# Side-chain variation in an antibody Fv against a DUF3572 domain-containing protein

A helical surface that mixes exposed hydrocarbon with charged side chains poses a chemical problem: a binder must cover the apolar patches without leaving polar groups stripped of water and unpartnered. The site examined here, on a DUF3572 domain-containing protein from Methylobacterium, was of this kind. All structures and binding effects were computed rather than measured, and remain predictions however plausible.

Target sequence: MKRKSQSFTRGKAPRGGIPGRAEAEALAGAVFGFVTGDPARLMRFMDHAGLSPASLREAAESPDLLVGLLDHVVSDEELLLACAEAIGEAPERITLAWRRLGPPEPESFGA

Starting Fv: VH: QVQLVQSGAEVKKPGASVKVSCKAFGYTFTKGMIHWVRQAPGQGLEWVGWILIKYNHINYAQKFQGRVTMTRDTSISTAYMELSRLRSDDTAVYYCARSEVLLWYFDIWGQGTMVTVSS VL: DIQMTQSPSSVSASVGDRVTIACRASESILDFLNWYQQRPGKAPQLLIYAASTLQSGVPSRFSGSGSGTDFTLTINSLQPEDFATYYCQQGITSLTTFGGGTKLEIK

This is the structural model for those sequences.
């Protein structure tokens, strides 16, 4: 006996639809604003990632940091829900944006 | 050499709009942010907002919400700030400045654009 | 919003003097405090970032100190070209704010 259609109709179709690449990049930008607009959120990200002002200044590429911010938010359920509320998006759309933009494994800029 | 070059001075009447341009040279425009900062005559520096160039995402100071629009054209490495419904107290020099994505100090500034709003 | 308060609003000093300028943040900004110099009729220029790190090309007579909420800019042996207005700025958030400025006048 199979569970008919339940996973089919549950929350896999977020409001606003599944983001394309351009929309996923816009969502990443909104997540950037959410994290960087609050000192505590930014410091927690930097601490978790092992980043300091010196290590940021030594880094050559800014785009890896942006993907890392998105990964940080998606990996923390409480933070993801807070971000979704703040930017007016469904949490699932933020997760889908991360999957469209992000690598299949965690970013290593903290190592 | 790294620099930001802004458009020329503007004289406007109250109620009009002004659009200031900021062209970047000597660095990868899409790897950073452009901030806008204004300074009324004899006054201090006032932050207006930023644009994250790669993702075209914007954040404005609360004071300017609803009157300011920041845009960019990556094909010509140019950022823009447009301020609408101008008042006499919008008379100021408007600067663009760059920052890194996560380090918000301004190592390069444009020369400034004087905007005069007079009746 | 994080408010930045500078003092004094102006100071008069002579060439060769030591001058200190204070900046206070309304909440901790760790070491994310930057200093700018603005000469009359010119755009601001970065002097110091991360509270105490001199920007390339800035004379060693400038120094910055402090962390948390209380910061100082010090000019040792004031020169005629140091006649300018000085601004602090918090960079702990992308929603940055400036202090009100300190005008340094040379007697």
């Amino acid at each position: 006996m199979k569970r008919k259609s339940q996973s089919f109709t549950r929350g896999k179709a977020p409001r606003g639809g599944i983001p394309g690449r351009a929309e996923a990049e816009a969502l990443a930008g909104a997540v950037f604003g959410f994290v960087t607009g609050d000192p505590a959120r930014l410091m927690r990200f930097m601490d978790h990632a092992g980043l300091s002002p010196a290590s940021l200044r030594e880094a050559a590429e800014s785009p890896d940091l942006l993907v890392g911010l998105l990964d940080h938010v998606v990996s923390d359920e409480e933070l993801l829900l807070a971000c979704a509320e703040a930017i007016g998006e469904a949490p699932e759309r933020i997760t889908l944006a991360w999957r469209r933009l992000g690598p299949p494994e965690p970013e290593s800029f903290g190592a | 050499q790294v620099q930001l070059v802004q458009s020329g001075a503007e004289v406007k009447k109250p109620g009009a709009s002004v659009k200031v341009s900021c062209k970047a040279f000597g660095y990868t425009f899409t790897k950073g942010m452009i901030h806008w900062v204004r300074q009324a005559p004899g006054q201090g520096l006032e932050w207006v907002g930023w644009i994250l160039i790669k993702y075209n995402h914007i954040n404005y100071a609360q004071k300017f919400q609803g009157r300011v629009t920041m845009t960019r054209d990556t094909s010509i490495s140019t950022a823009y700030m447009e301020l609408s419904r101008l008042r006499s107290d919008d008379t100021a020099v408007y600067y663009c400045a760059r920052s890194e994505v996560l380090l918000w100090y301004f190592d390069i500034w444009g020369q400034g654009t004087m905007v005069t709003v007079s009746s | 919003d994080i408010q930045m308060t500078q003092s004094p609003s102006s100071v008069s000093a002579s060439v060769g003097d030591r001058v200190t300028i204070a900046c206070r943040a309304s909440e901790s900004i760790l070491d994310f405090l930057n200093w700018y110099q603005q000469r009359p009729g010119k755009a601001p220029q970065l002097l110091i970032y991360a509270a105490s790190t001199l920007q390339s090309g800035v004379p060693s007579r400038f120094s910055g100190s402090g962390s948390g909420t209380d910061f100082t800019l010090t000019i040792n042996s004031l020169q005629p070209e140091d006649f300018a207005t000085y601004y602090c700025q918090q960079g702990i958030t992308s929603l940055t704010t400036f202090g009100g400025g300190t005008k340094l006048e040379i007697k």

Binder residues are marked HC (heavy chain) or LC (light chain), and numbering is sequential along each chain. Each variant was compared with the reference, the best design up to that point.

## LC I92F

The first swap, LC I92F in CDR-L3, gave a probably better binder and became the reference. Isoleucine had touched only target P39, whereas phenylalanine also reached L42 and M43, suggesting that the larger ring covered more of this apolar patch. Several CDR-H3 contacts shifted as well.

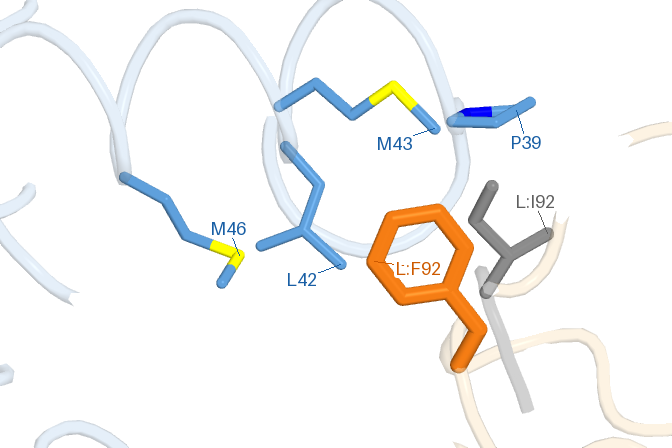
LC I92F, with the old side chain gray, the new one orange, and target P39, L42, M43 and M46 blue. These views use one predicted model apiece and draw its polar contacts as dashes; the text goes by what most predictions agree on, which may be fewer bonds.

## LC S94N

Against the target, LC S94N made for a worse predicted binder. This CDR-L3 position kept its hydrogen bonds to target T36 but traded one to the G37 backbone for one to G33. That exchange did not obviously explain the loss.

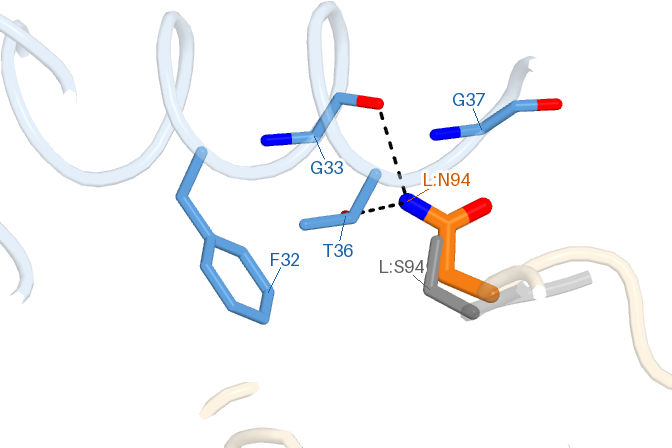
LC S94N beside target G33, T36 and G37.

## HC E100R and HC L103Y

Introducing HC E100R and HC L103Y into CDR-H3 was expected to lower binding. Arginine replaced a like-charge approach to target E61 with a salt bridge, but tyrosine lost leucine's packing against target R57 and A60 and found no stable partner. The lost packing may have outweighed the new ion pair, although neither swap was tested alone.

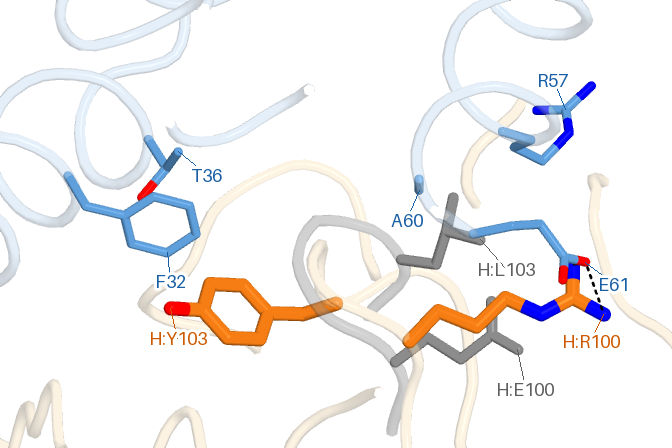
HC E100R and HC L103Y with target R57, A60 and E61.

## LC D31S

According to the prediction, LC D31S made the binder worse at holding the target. The CDR-L1 aspartate had formed a salt bridge with target R57, while serine only grazed P53. Depriving the arginine of its acidic partner was the likely cost.

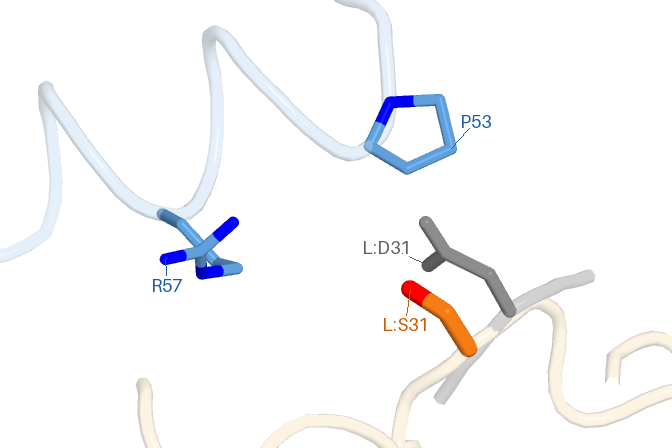
LC D31S near target P53 and R57.

## HC K54F

With HC K54F, computed binding was essentially no different. The CDR-H2 lysine had no persistent contact, and phenylalanine lay against target E25, an acidic neighbor that presumably offered the ring little.

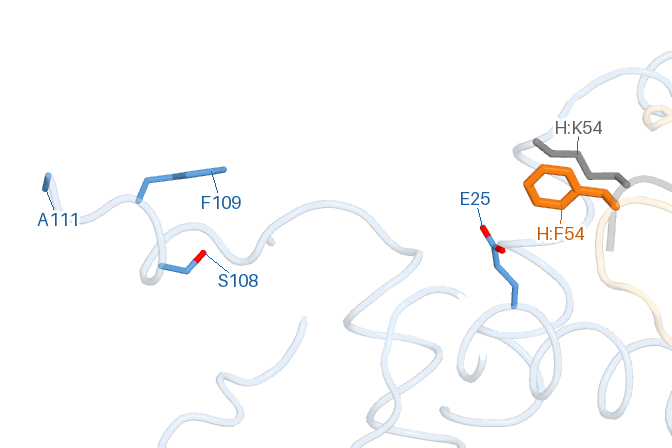
HC K54F with target E25, S108, F109 and A111.

## HC L103T and LC S94N

The variant combining HC L103T and LC S94N brought neither predicted gain nor loss. Threonine kept contact with target R57 but not A60, and asparagine again bonded to the G33 backbone. Since LC S94N alone had been unfavorable, something apparently compensated, perhaps new contacts from HC L102 to target L56 and from LC L30 to target M46.

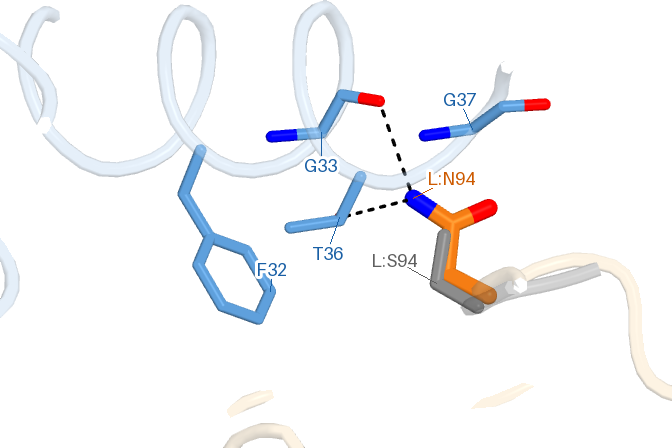
LC S94N, one of the two swaps, with target G33, T36 and G37.

## HC W104M and LC F92M

Together, HC W104M and LC F92M were probably neutral. The CDR-H3 methionine only brushed target F32, where tryptophan had rested, while the LC methionine preserved contacts with target P39, L42 and M43. A flexible apolar chain thus seemed able to cover that patch too.

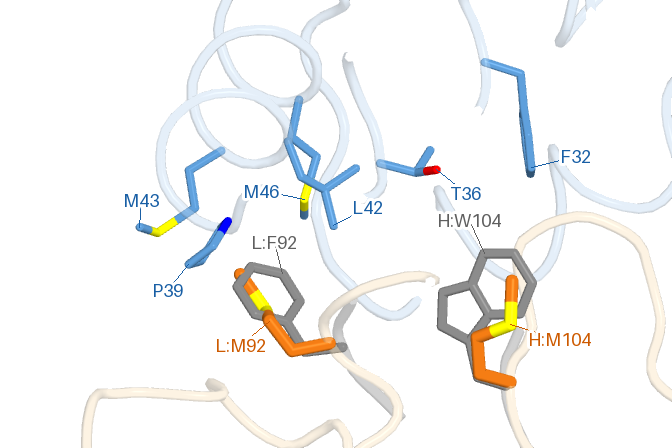
HC W104M and LC F92M with target F32, P39, L42 and M43.

## HC E100N and HC L103E

HC E100N with HC L103E made for an essentially unchanged binder in the model. Asparagine removed the like-charge approach to target E61 and touched A60, while glutamate gave up leucine's A60 contact and formed a salt bridge with R57. The cost of desolvating these polar groups may have offset the improved charge pairing.

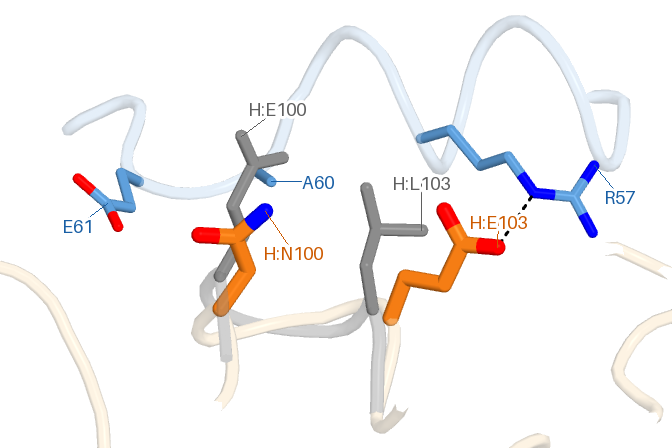
HC E100N and HC L103E near target R57, A60 and E61.

## HC L102F

Introducing HC L102F raised predicted binding greatly, and this variant became the reference. The CDR-H3 leucine had contacted target F32, T36 and L65. Phenylalanine kept F32 and L65 and extended to L66 and L69. Its broad, rigid ring probably filled this hydrophobic surface between helices more completely.

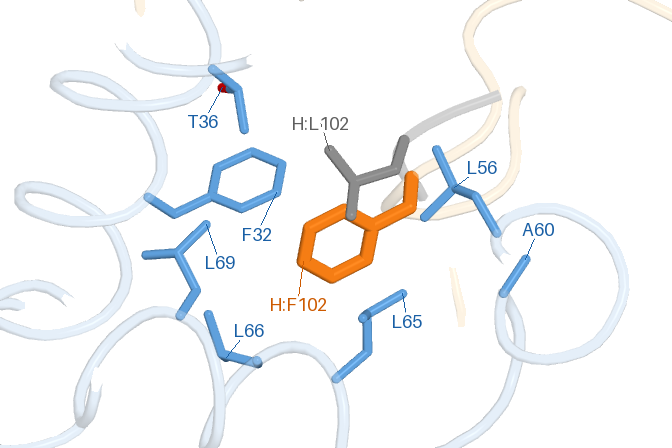
HC L102F among target F32, L65, L66 and L69.

## HC E100K

By the prediction, HC E100K left the binder no better or worse at holding the target. Lysine turned the like-charge approach to target E61 into a salt bridge. Such pairs can contribute little where water competes for both charges, which may have applied here.

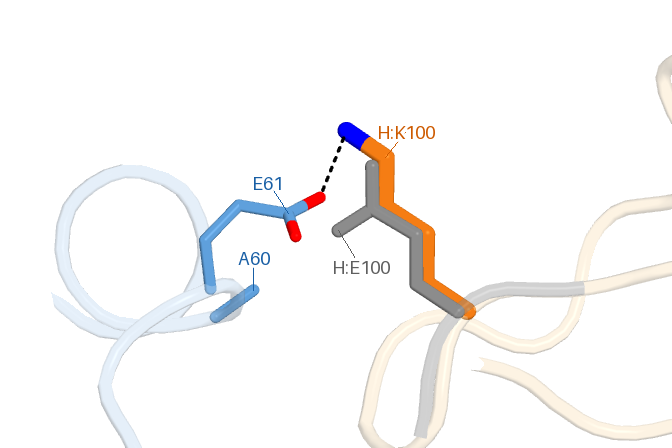
HC E100K beside target A60 and E61.

## HC H57Q and LC F92I

Modelled binding was little different with HC H57Q and LC F92I. Glutamine in CDR-H2 covered target G29 and A30 as histidine had, while isoleucine retained only M43 of the ring's partners. Given the earlier advantage of LC F92, new contacts elsewhere, including LC F32 against target M46, may have cushioned the reversion. The reference kept phenylalanine.

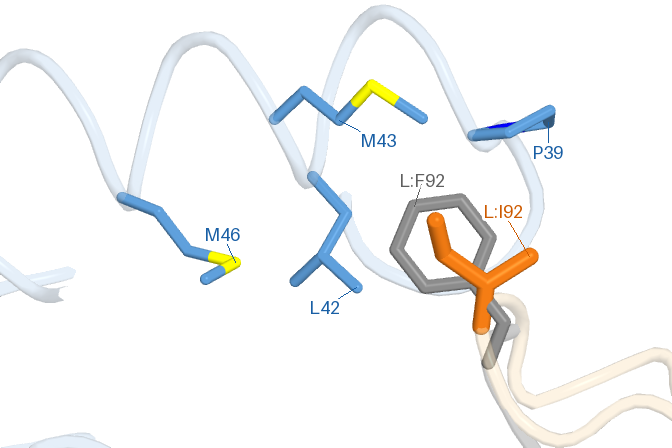
LC F92I with target P39, L42, M43 and M46.

## HC I58A and HC W104F

The variant carrying HC I58A and HC W104F was predicted to bind better and became the reference. Neither residue at HC 58, in CDR-H2, engaged the target steadily, and phenylalanine met target F32 and T36 as tryptophan had. Elsewhere, HC K54 gained a salt bridge with target E25 while approaching the like-charged R21, and HC Y55 gained a backbone hydrogen bond with target A26. CDR-H2 may have settled differently, but neither swap could be credited alone.

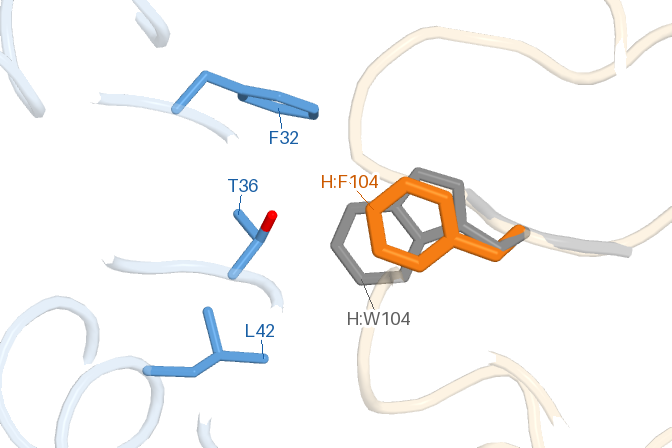
HC W104F with target F32, T36 and L42.

## LC A50S and LC L95I

The pairing of LC A50S and LC L95I was probably a neutral change. Serine in CDR-L2 hydrogen-bonded to target R57, which alanine had scarcely reached, and isoleucine in CDR-L3 lay against target G37 as leucine had. Already paired with LC D31, the arginine perhaps gained little from another partner.

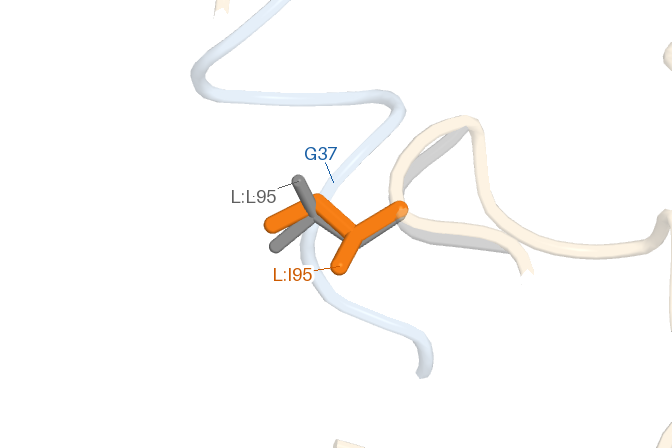
LC L95I beside target G37.

## LC S94A

Against the target, LC S94A made for a binder of similar predicted strength. Alanine lost serine's side-chain hydrogen bonds to target T36 and G37 but kept the backbone bond and packing with T36. The hydroxyl therefore appeared dispensable, and asparagine's earlier penalty may have reflected a context-dependent problem of fit.

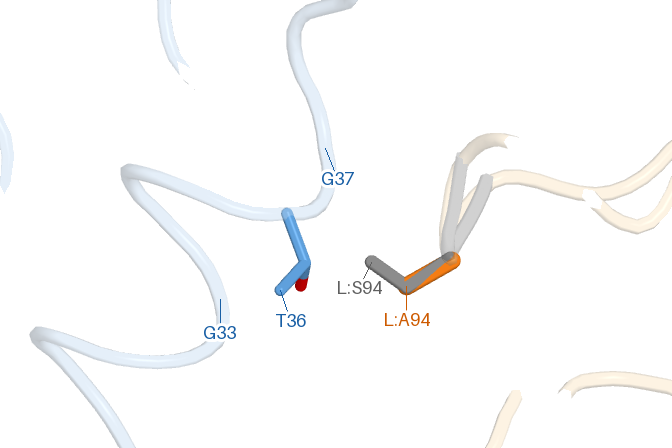
LC S94A with target G33, T36 and G37.

## HC Y55F and LC A50S

Introducing HC Y55F and LC A50S was expected to leave binding intact. Phenylalanine lost tyrosine's contact with target A28 but retained E25, L66 and the backbone bond to A26, while serine again bonded to R57. The tyrosine hydroxyl seemed unnecessary in this combination.

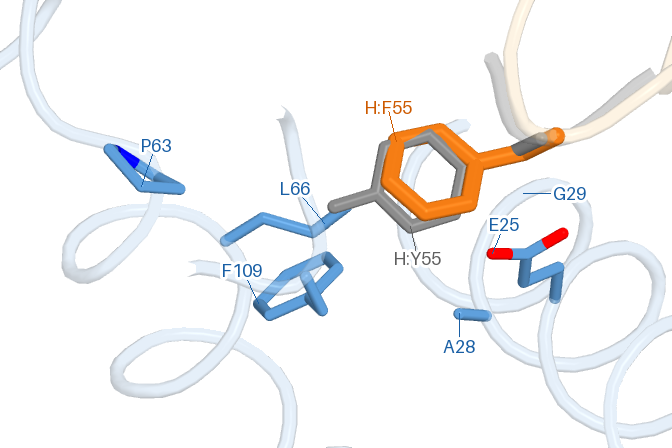
HC Y55F near target E25, A28 and L66.

## LC F32E

According to the prediction, LC F32E neither tightened nor loosened the binder's hold. The CDR-L1 ring had rested on target P53, L56 and R57, whereas glutamate formed a salt bridge with R57. Charge pairing apparently made up for the lost packing.

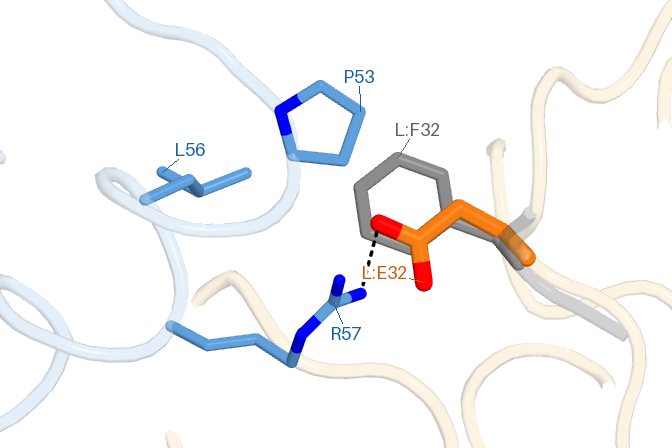
LC F32E with target P53, L56 and R57.

## LC A50E

LC A50E left computed binding about the same. Where alanine had hardly met target R57, glutamate formed a salt bridge, but LC D31 lost its own bridge and LC F32 its contact with that arginine. One acid seemingly substituted for the other.

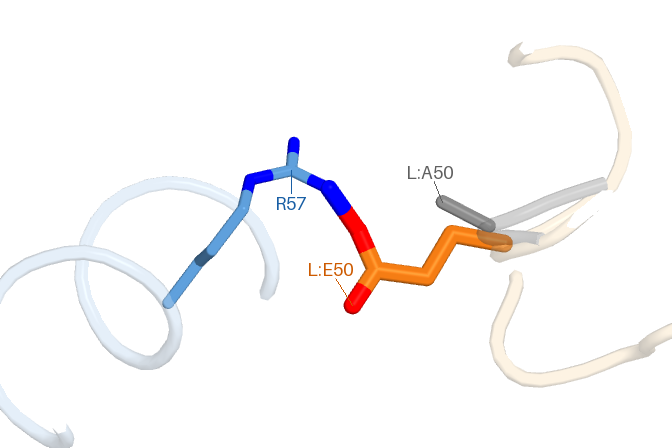
LC A50E beside target R57.

## What the predictions favored

The best design carried LC I92F, HC L102F, HC I58A and HC W104F. It was predicted to bind far better than the start, with a confidently modelled interface.

Final Fv: VH: QVQLVQSGAEVKKPGASVKVSCKAFGYTFTKGMIHWVRQAPGQGLEWVGWILIKYNHANYAQKFQGRVTMTRDTSISTAYMELSRLRSDDTAVYYCARSEVFLFYFDIWGQGTMVTVSS VL: DIQMTQSPSSVSASVGDRVTIACRASESILDFLNWYQQRPGKAPQLLIYAASTLQSGVPSRFSGSGSGTDFTLTINSLQPEDFATYYCQQGFTSLTTFGGGTKLEIK

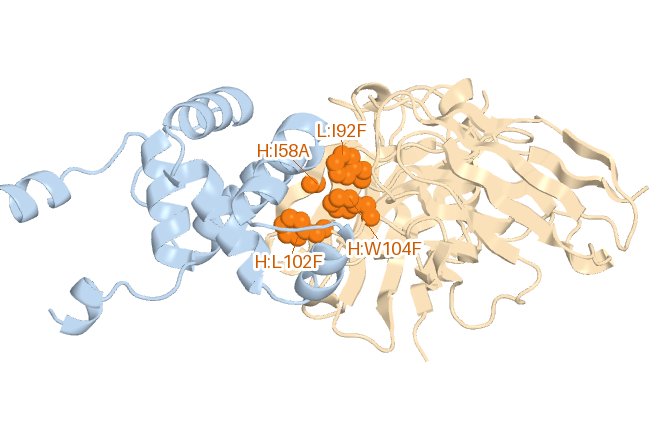
The final complex, with the target pale blue, the binder pale orange, and side chains differing from the start as orange spheres.

Above all, the predictions favored phenylalanine at HC 102, against target F32, L65, L66 and L69. HC M33, W50, L52, V101 and F104 completed the apolar cover of target F32, with HC F104 favored in combination with HC A58. A large apolar residue at LC 92 suited target P39, L42 and M43, although paired swaps showed that this preference was not strict. An acid at LC 31 suited target R57, and either serine or alanine at LC 94 preserved the backbone bond to target T36.

The predictions argued against removing the acid at LC 31 without a replacement, introducing LC S94N alone, or combining HC E100R with HC L103Y. Swaps that placed further polar partners beside target R57 or E61 brought no clear predicted gain, and fuller coverage of the hydrophobic surface appeared to matter more.